The target is the lipoprotein HlpB from Pasteurellaceae.

Target sequence: MKKLATIGAVALLAFSVTACNKADPAADYKKFQEWYQVQEQTQATAQAEFQKQLAEVMGQKEKDPKALEAVLNNFAGKVQETLKSLDAVDVKSEEIKALKDKTKAVLGLSSEVLSEQVKVMAAPTAEAQQAIQAKAVQLNQAAQELQKLQADLKAKFAK

Starting minibinder sequence: GKSKIELQYEAYLELLERMRELRRQGYTAAEAFNIANEEYLRENGGEFNIFIMIFRVFFLFFP

This is the structural model for those sequences.
Amino acid sequence: MKKLATIGAVALLAFSVTACNKADPAADYKKFQEWYQVQEQTQATAQAEFQKQLAEVMGQKEKDPKALEAVLNNFAGKVQETLKSLDAVDVKSEEIKALKDKTKAVLGLSSEVLSEQVKVMAAPTAEAQQAIQAKAVQLNQAAQELQKLQADLKAKFAK
Amino acid sequence: GKSKIELQYEAYLELLERMRELRRQGYTAAEAFNIANEEYLRENGGEFNIFIMIFRVFFLFFP
Repeated sequence: MKKLATIGAVALLAFSVTACNKADPAADYKKFQEWYQVQEQTQATAQAEFQKQLAEVMGQKEKDPKALEAVLNNFAGKVQETLKSLDAVDVKSEEIKALKDKTKAVLGLSSEVLSEQVKVMAAPTAEAQQAIQAKAVQLNQAAQELQKLQADLKAKFAK
Repeated sequence: GKSKIELQYEAYLELLERMRELRRQGYTAAEAFNIANEEYLRENGGEFNIFIMIFRVFFLFFP
């Protein structure tokens, strides 16, 4: 304590401690990309499951609304699991926090669109259908912005 | 005849086939989706398809 503090380290140690805890965008990007690589495999499996479940429901002579709701709810559960796992990715740099936050926003909008679609299936109204369309526009725009941000950061930090 | 949800599902399947064609031409999965989805929206008065939007979420994780 006294040696580290008195060796002029109060400013340098505070500066060094701040520098040691200072955001490192390249390290944060690598941490985010490790999470992302896990999601690629998980989402490939989820996609195959979704397509199979959807085909089974839509292949029936009478489409069961409750069966379709279950398919949408299963996918919504996958989105929530992904959101929860993303919250655990600890990144400090502003650039990578922006990537994390945009990813969360897109997943959040996806969850909202799914929830609204399930509600509309139970009680169809023109207002509810218009609300879904408005949210889908937001989701599409946010997804495009995320894709550009992903590309920009990949060019900057990936080797 | 067909319900709105059935028409959206059929359009989703058509989009998947269109993406396969674009992929064969050398487009990436993301590029193929963006092209096919833009064609779909143009042909459908800008109305989004729920199955296509769900499928787009999967593409956040495929380069």

All structures, and the effects of all edits, are inferred from computational predictions rather than measured.

The first round changes binder Phe48 to Val, in the loop before helix 3, and predicted binding is unchanged. Phenylalanine rests against target Ala136, Val137 and Asn140, while its backbone hydrogen bonds to Gln133. Valine keeps that bond and most of the packing, exchanging Asn140 for Gln133, so the ring appears dispensable. The starting design remains the parent sequence, on which the next edit is made.

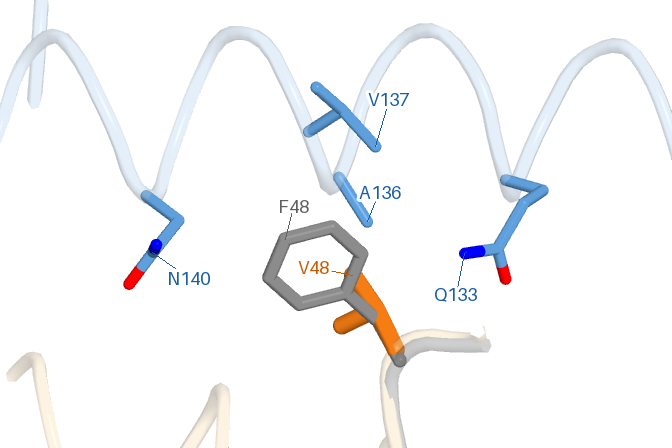
Binder Phe48 to Val, with the old side chain in gray, the new one in orange, and target Gln133, Ala136, Val137 and Asn140 in blue. The close-ups each come from a single predicted structure, whose polar contacts are dashed; some don't hold up in repeat predictions, and the text doesn't count them.

Editing Leu60 to Tyr in binder helix 3 comes out level with the parent sequence and is not kept. Both side chains lie against target Val106 and Ala143, but tyrosine meets Gln147 instead of Leu146. The backbone retains its hydrogen bond to target Tyr36 and loses the one to Gln150. The site seems to accommodate a ring without benefiting from it.

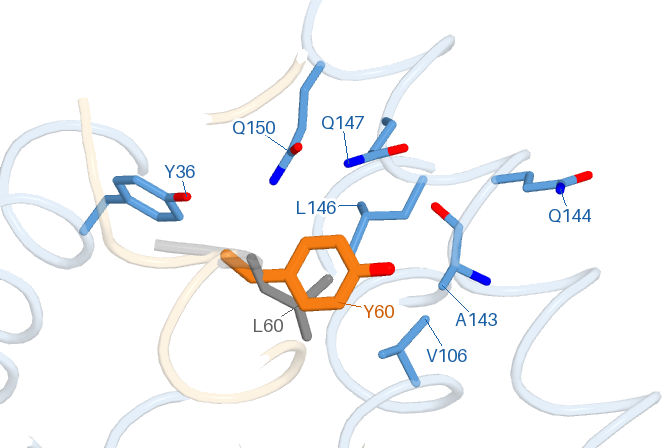
Binder Leu60 to Tyr among target Tyr36, Val106, Ala143, Leu146, Gln147 and Gln150.

In the same binder helix, Ile54 to Ser is expected neither to help nor to hurt. Isoleucine occupies a hydrophobic patch formed by target Phe50, Phe75 and Leu114, and the small, polar serine no longer reaches Leu114. New hydrogen bonds from binder Asn34 and Asn37 to target Gln147 and Asn140, respectively, may offset that loss. Isoleucine is retained.

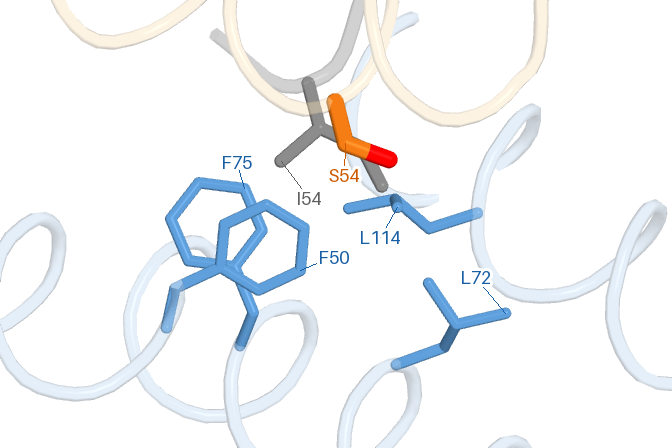
Binder Ile54 to Ser beside target Phe50, Leu72, Phe75 and Leu114.

The next round takes Phe61 to Ser at the end of binder helix 3, and the calculation shows no preference. The ring's contacts with target Trp35, Tyr36, Gln39, Gln43 and Leu107 disappear, while backbone hydrogen bonds form from Ser61 to target Gln150 and from binder Phe62 to target Tyr36. The contacts do not readily explain why losing so much packing is tolerated. The parent sequence keeps Phe61.

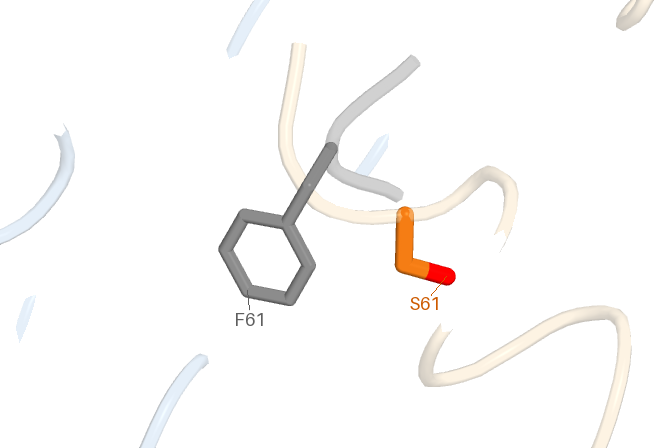
Binder Phe61 to Ser, with the old binder superimposed on the new pose.

With binder Ile54 to Met, predicted binding is again unchanged, and the edit is set aside. The longer, flexible side chain preserves the contacts with target Phe50, Phe75 and Leu114 and extends to Ser110 and Val113. However, binder Val57 loses target Phe75, and binder Phe58 loses target Phe50, which suggests that packing is merely redistributed along the helix.

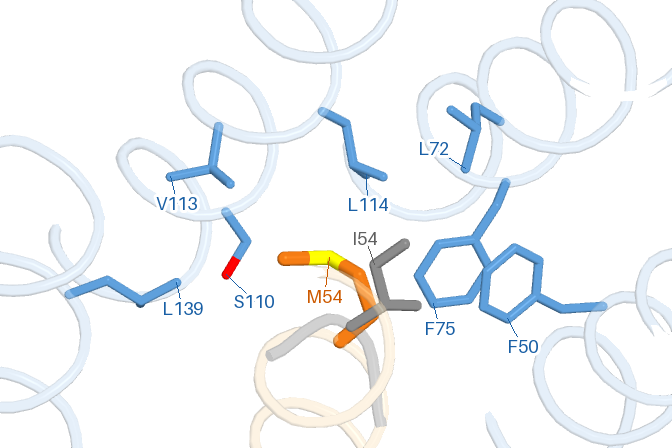
Binder Ile54 to Met with target Phe50, Phe75, Ser110, Val113 and Leu114.

Binder Phe48 to Ser also ties with the parent sequence in the prediction and is not adopted. Serine gives up the ring's packing against target Ala136, Val137 and Asn140, but hydrogen bonds to Gln133 through its side chain as well as its backbone. A polar contact can apparently stand in for nonpolar bulk in this loop.

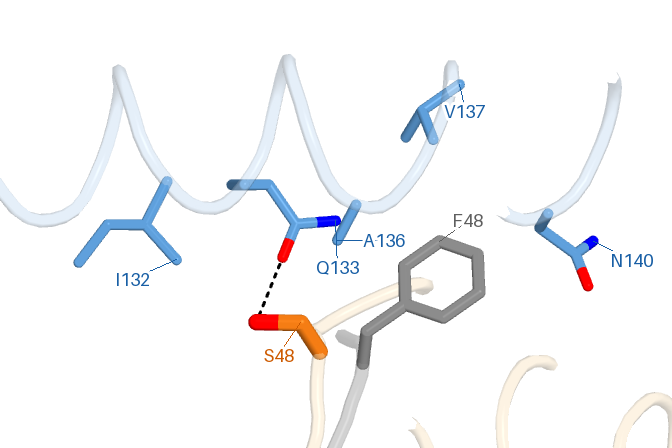
Binder Phe48 to Ser near target Gln133, Ala136, Val137 and Asn140.

Changing Arg56 to Gln in binder helix 3 has no appreciable predicted effect. Glutamine, like arginine, hydrogen bonds to target Asn140 and sits against Ala143. It loses the bond to target Gln147, which binder Asn34 now engages. The positive charge thus seems inessential, although arginine stays in the parent sequence.

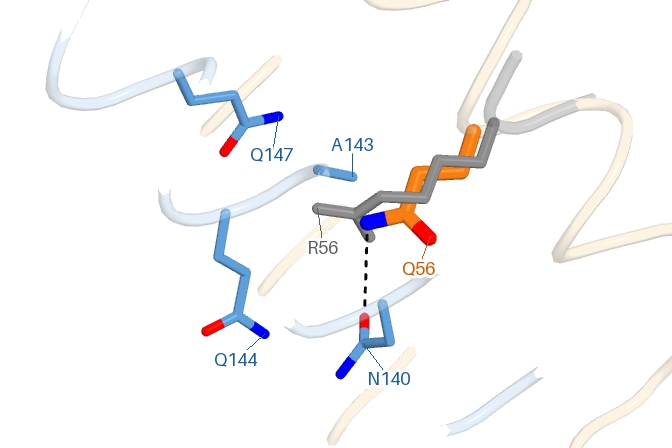
Binder Arg56 to Gln facing target Asn140, Ala143, Gln144 and Gln147.

The calculation is indifferent to Lys4 to Ala in binder helix 1. Lysine only grazes target Gln129 and alanine makes no consistent contact, so there is probably little at stake. The edit is not carried forward.

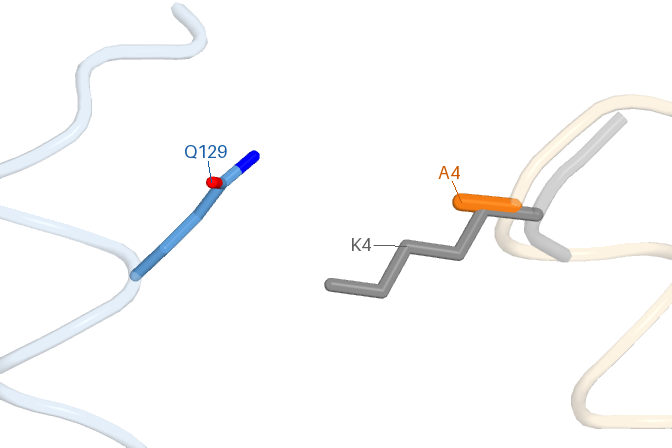
Binder Lys4 to Ala near target Gln129.

Two edits in binder helix 3, Ile50 to Tyr and Phe58 to Ile, together leave predicted binding unchanged. Tyrosine maintains the packing of position 50 against target Gln117. Ile58 keeps target Gln47 and Phe75 but loses the ring's contacts with Gln43, Ala46 and Phe50. Each edit may be neutral, or their effects may cancel, and neither is kept.

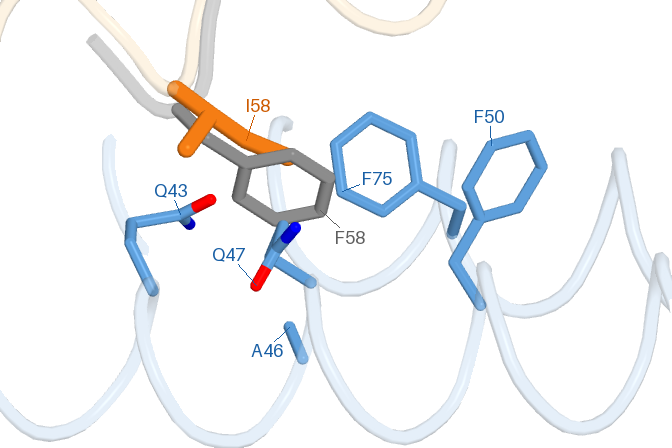
Binder Phe58 to Ile among target Gln43, Ala46, Gln47, Phe50 and Phe75.

Phe55 to Gln, also in binder helix 3, comes out ahead in the prediction. The phenyl ring lies against the polar target Gln47, whereas the new glutamine lightly brushes Gln47 and Gln51. An amide plausibly suits these neighbors, and the surrounding water, better than a hydrophobic ring. The benefit may also be indirect: binder Asn34, Asn37 and the Gly46 backbone gain hydrogen bonds to target Gln147, Asn140 and Gln133, respectively, although binder Phe48 and Met53 lose some packing. Gln55 enters the parent sequence.

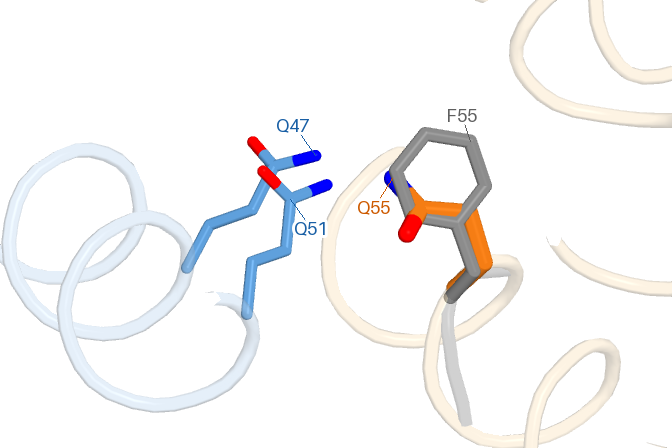
Binder Phe55 to Gln beside target Gln47 and Gln51.

On this background, binder Leu60 to Ile makes no difference to predicted binding. Isoleucine keeps target Val106 and trades Ala143 for Leu107 and Leu146, while its backbone bonds to Gln150 as well as Tyr36. The two isomers appear to serve this aliphatic patch equally well, and leucine remains.

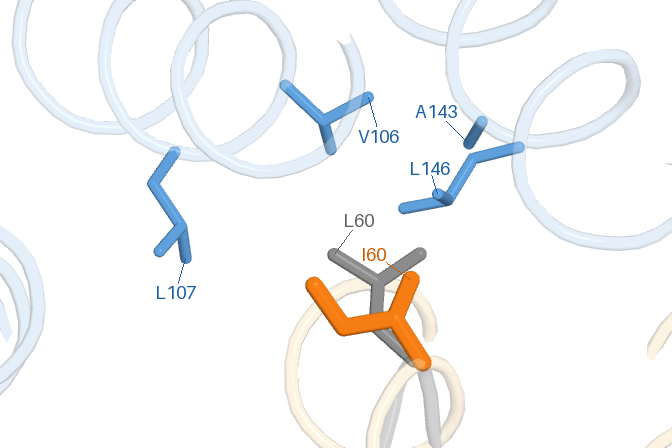
Binder Leu60 to Ile with target Val106, Leu107, Ala143 and Leu146.

The following round combines two binder loop edits, Phe48 to His and Phe62 to Gln, and the pair is favored by the calculation. In the current parent sequence, Phe48 contacts target Val113, Ile132, Gln133 and Ala136. Histidine keeps the backbone bond to Gln133 and settles against Ala136, Val137 and Asn140. Near the binder's C terminus, the packing of Phe62 against target Glu40 and Ala44 gives way to a hydrogen bond from Gln62 to target Gln47. Both edits bring more polar side chains to partly polar surfaces, which may explain the gain, but their contributions cannot be separated. Both are carried forward.

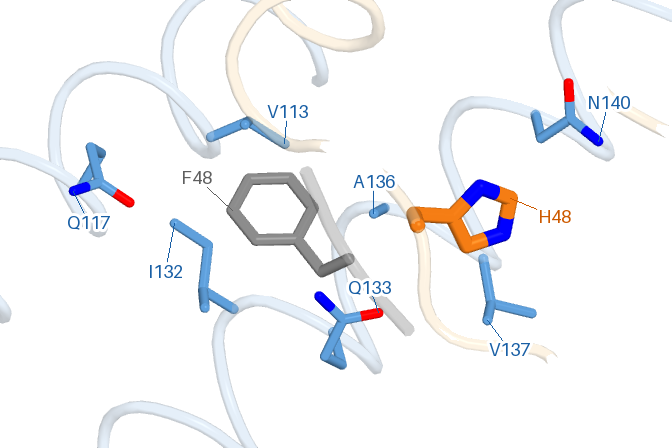
Binder Phe48 to His among target Val113, Ile132, Gln133, Ala136, Val137 and Asn140.

Tyr12 to Val in binder helix 1, made together with Pro63 to Tyr at the C terminus, comes out even in the prediction. Valine loses the contact that Tyr12 makes with target Leu54. Position 63 stays peripheral, with proline skimming target Glu40 and tyrosine skimming both Glu40 and Lys154. Packing along binder helix 3 shows gains and losses that may balance, and the parent sequence stands.

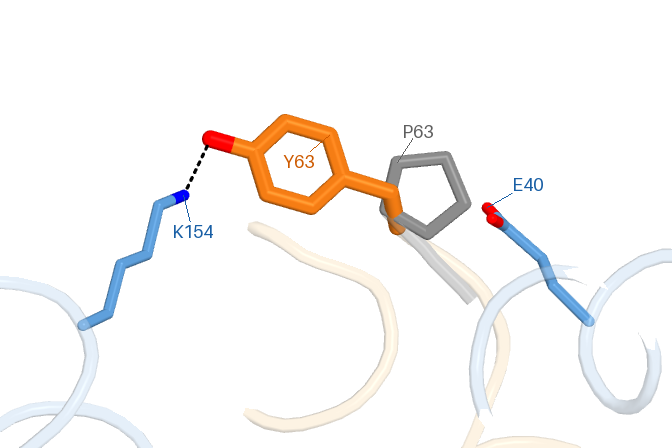
Binder Pro63 to Tyr near target Glu40 and Lys154.

Binder Ile54 to Phe is expected to hurt binding and is rejected. The ring keeps isoleucine's contacts with target Phe50, Phe75 and Leu114 and adds Leu72. Elsewhere, however, binder His48, Ile50 and Met53 lose target Val137, Ile132 and Leu139, respectively. Since serine and methionine are tolerated in the starting design, a reasonable inference is that a bulky, rigid ring fits here only by disturbing neighboring parts of the interface.

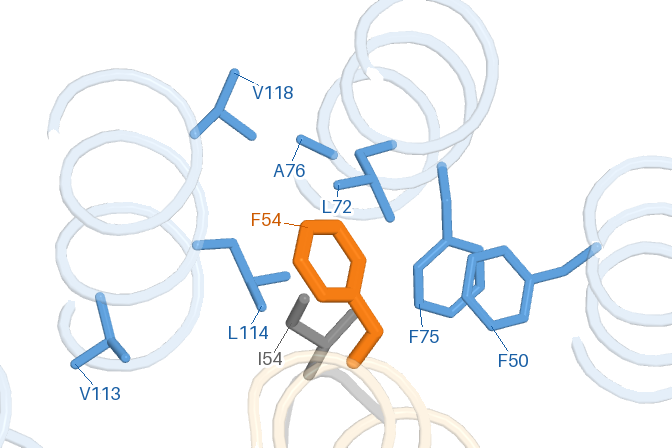
Binder Ile54 to Phe with target Phe50, Leu72, Phe75 and Leu114.

When Phe59 is changed to Val in binder helix 3, predicted binding is improved. Neither residue engages the target closely: phenylalanine grazes target Gln47, and valine grazes Gln147. Farther away, binder Tyr12 gains packing against target Phe50 and a hydrogen bond to Gln51, and binder Asn37 regains its bond to target Asn140, while binder Ile50, Met53 and Gln55 shed some packing. Removing a largely unused ring may let the binder seat better, though the local contacts do not establish a cause. Val59 joins the parent sequence.

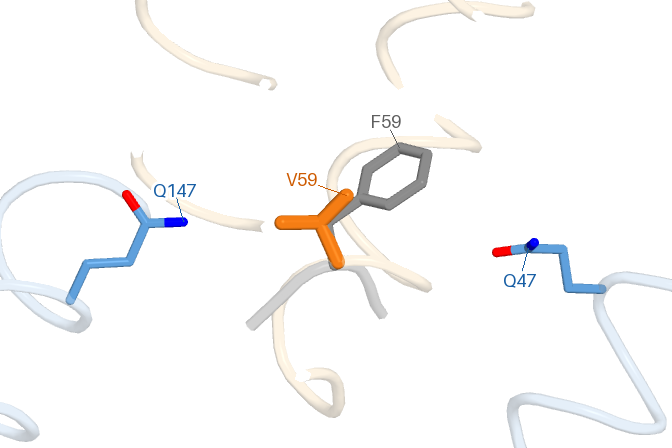
Binder Phe59 to Val with target Gln47 and Gln147.

In binder helix 2, Asn34 to Gln is neither favored nor disfavored by the calculation. Asparagine hydrogen bonds to target Gln147, whereas the longer glutamine makes only glancing contact with Gln144. That bond therefore seems to contribute little by itself. Asn34 is retained.

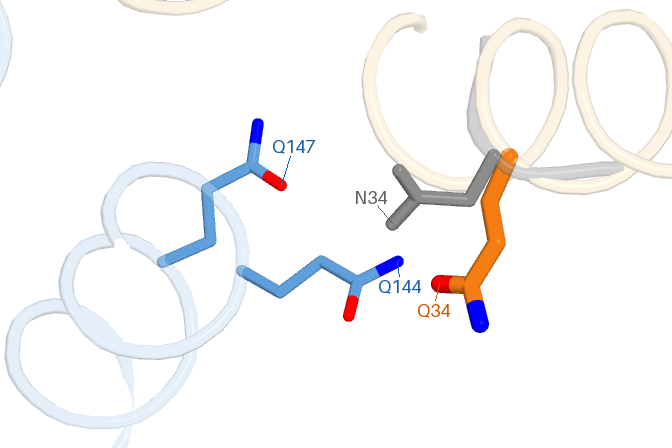
Binder Asn34 to Gln beside target Gln144 and Gln147.

Predicted binding holds steady when binder Gln62 is changed to Met. The hydrogen bond to target Gln47 is lost, leaving slight contact with Tyr36 and Gln47. This suggests that the earlier gain from the paired loop edits does not depend on that bond alone. The parent sequence keeps glutamine.

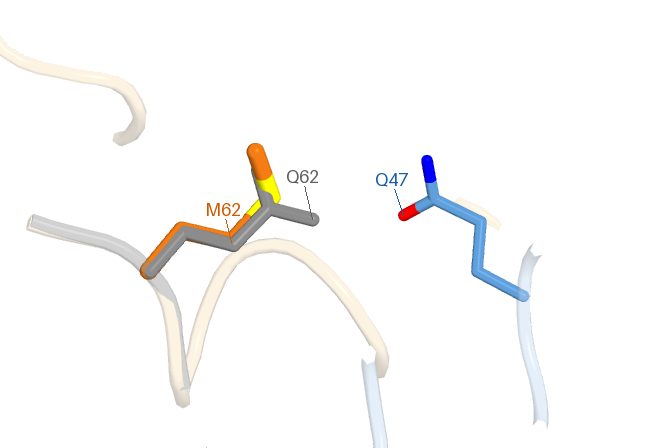
Binder Gln62 to Met next to target Gln47.

Leu7 to Arg in binder helix 1 is predicted to be neutral and is not kept. Neither side chain makes sustained contact with the target, so the added charge presumably has no partner to attract or repel across the interface.

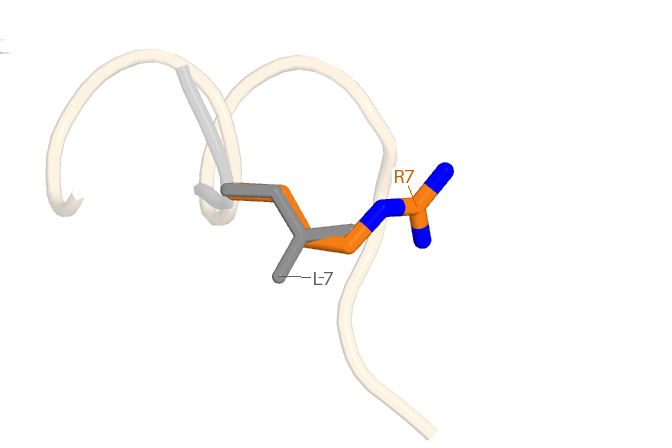
Binder Leu7 to Arg, with no target residue close enough to be drawn.

In the same binder helix, Ile5 to Glu leaves predicted binding where it is. Glutamate lies against target Leu68 as isoleucine does, perhaps using the nonpolar stem of its side chain. Binder Phe51 gains contact with target Met58, and binder Arg56 exchanges packing against target Asn140 for a hydrogen bond to Gln147. The edit is not adopted.

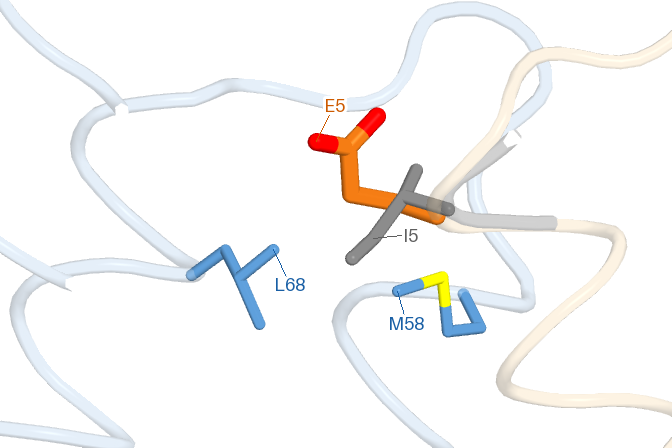
Binder Ile5 to Glu near target Met58 and Leu68.

The best design overall carries Phe48 to His, Phe55 to Gln, Phe59 to Val and Phe62 to Gln. It comes out far ahead of the starting design in the prediction, and its interface is modelled with confidence.

Final minibinder sequence: GKSKIELQYEAYLELLERMRELRRQGYTAAEAFNIANEEYLRENGGEHNIFIMIQRVFVLFQP

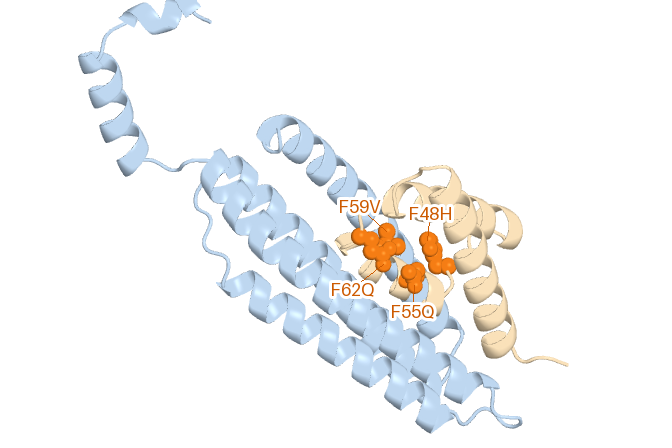
The final complex, with the target in pale blue, the binder in pale orange and the side chains that differ from the start as orange spheres.

The predictions favor a binder that offers HlpB a hydrophobic helical face with more polar margins. Binder Phe51, Ile54, Val57 and Phe58 cover the surface formed by target Phe50, Leu54, Leu68, Phe75 and Leu114, and binder Leu60 and Phe61 extend this face toward target Trp35, Tyr36, Val106, Leu107 and Leu146. Helix 1 adds packing from Ile5, Tyr9 and Tyr12 and a salt bridge from binder Glu6 to target Lys63. The central face tolerates considerable variation. Position 60 accepts leucine, isoleucine or tyrosine, and even serine is tolerated singly at 54 or 61, without advantage. At position 54, isoleucine or flexible methionine fills the patch, while phenylalanine is disfavored.

The predicted gains come from replacing phenylalanines around that face. The calculation favors glutamine at binder position 55, which in the final design hydrogen bonds to target Gln47 and Gln51, the smaller valine at 59, and histidine at 48 together with glutamine or methionine at 62. Every residue tried at 48 keeps the backbone bond to target Gln133. Binder Asn34, Asn37 and Arg56 supply polar partners for target Asn140 and Gln147, though glutamine serves as well at 34 or 56. What the predictions advise against is rigid bulk at position 54, and large hydrophobic rings at the margins where they face polar residues or scarcely reach the target.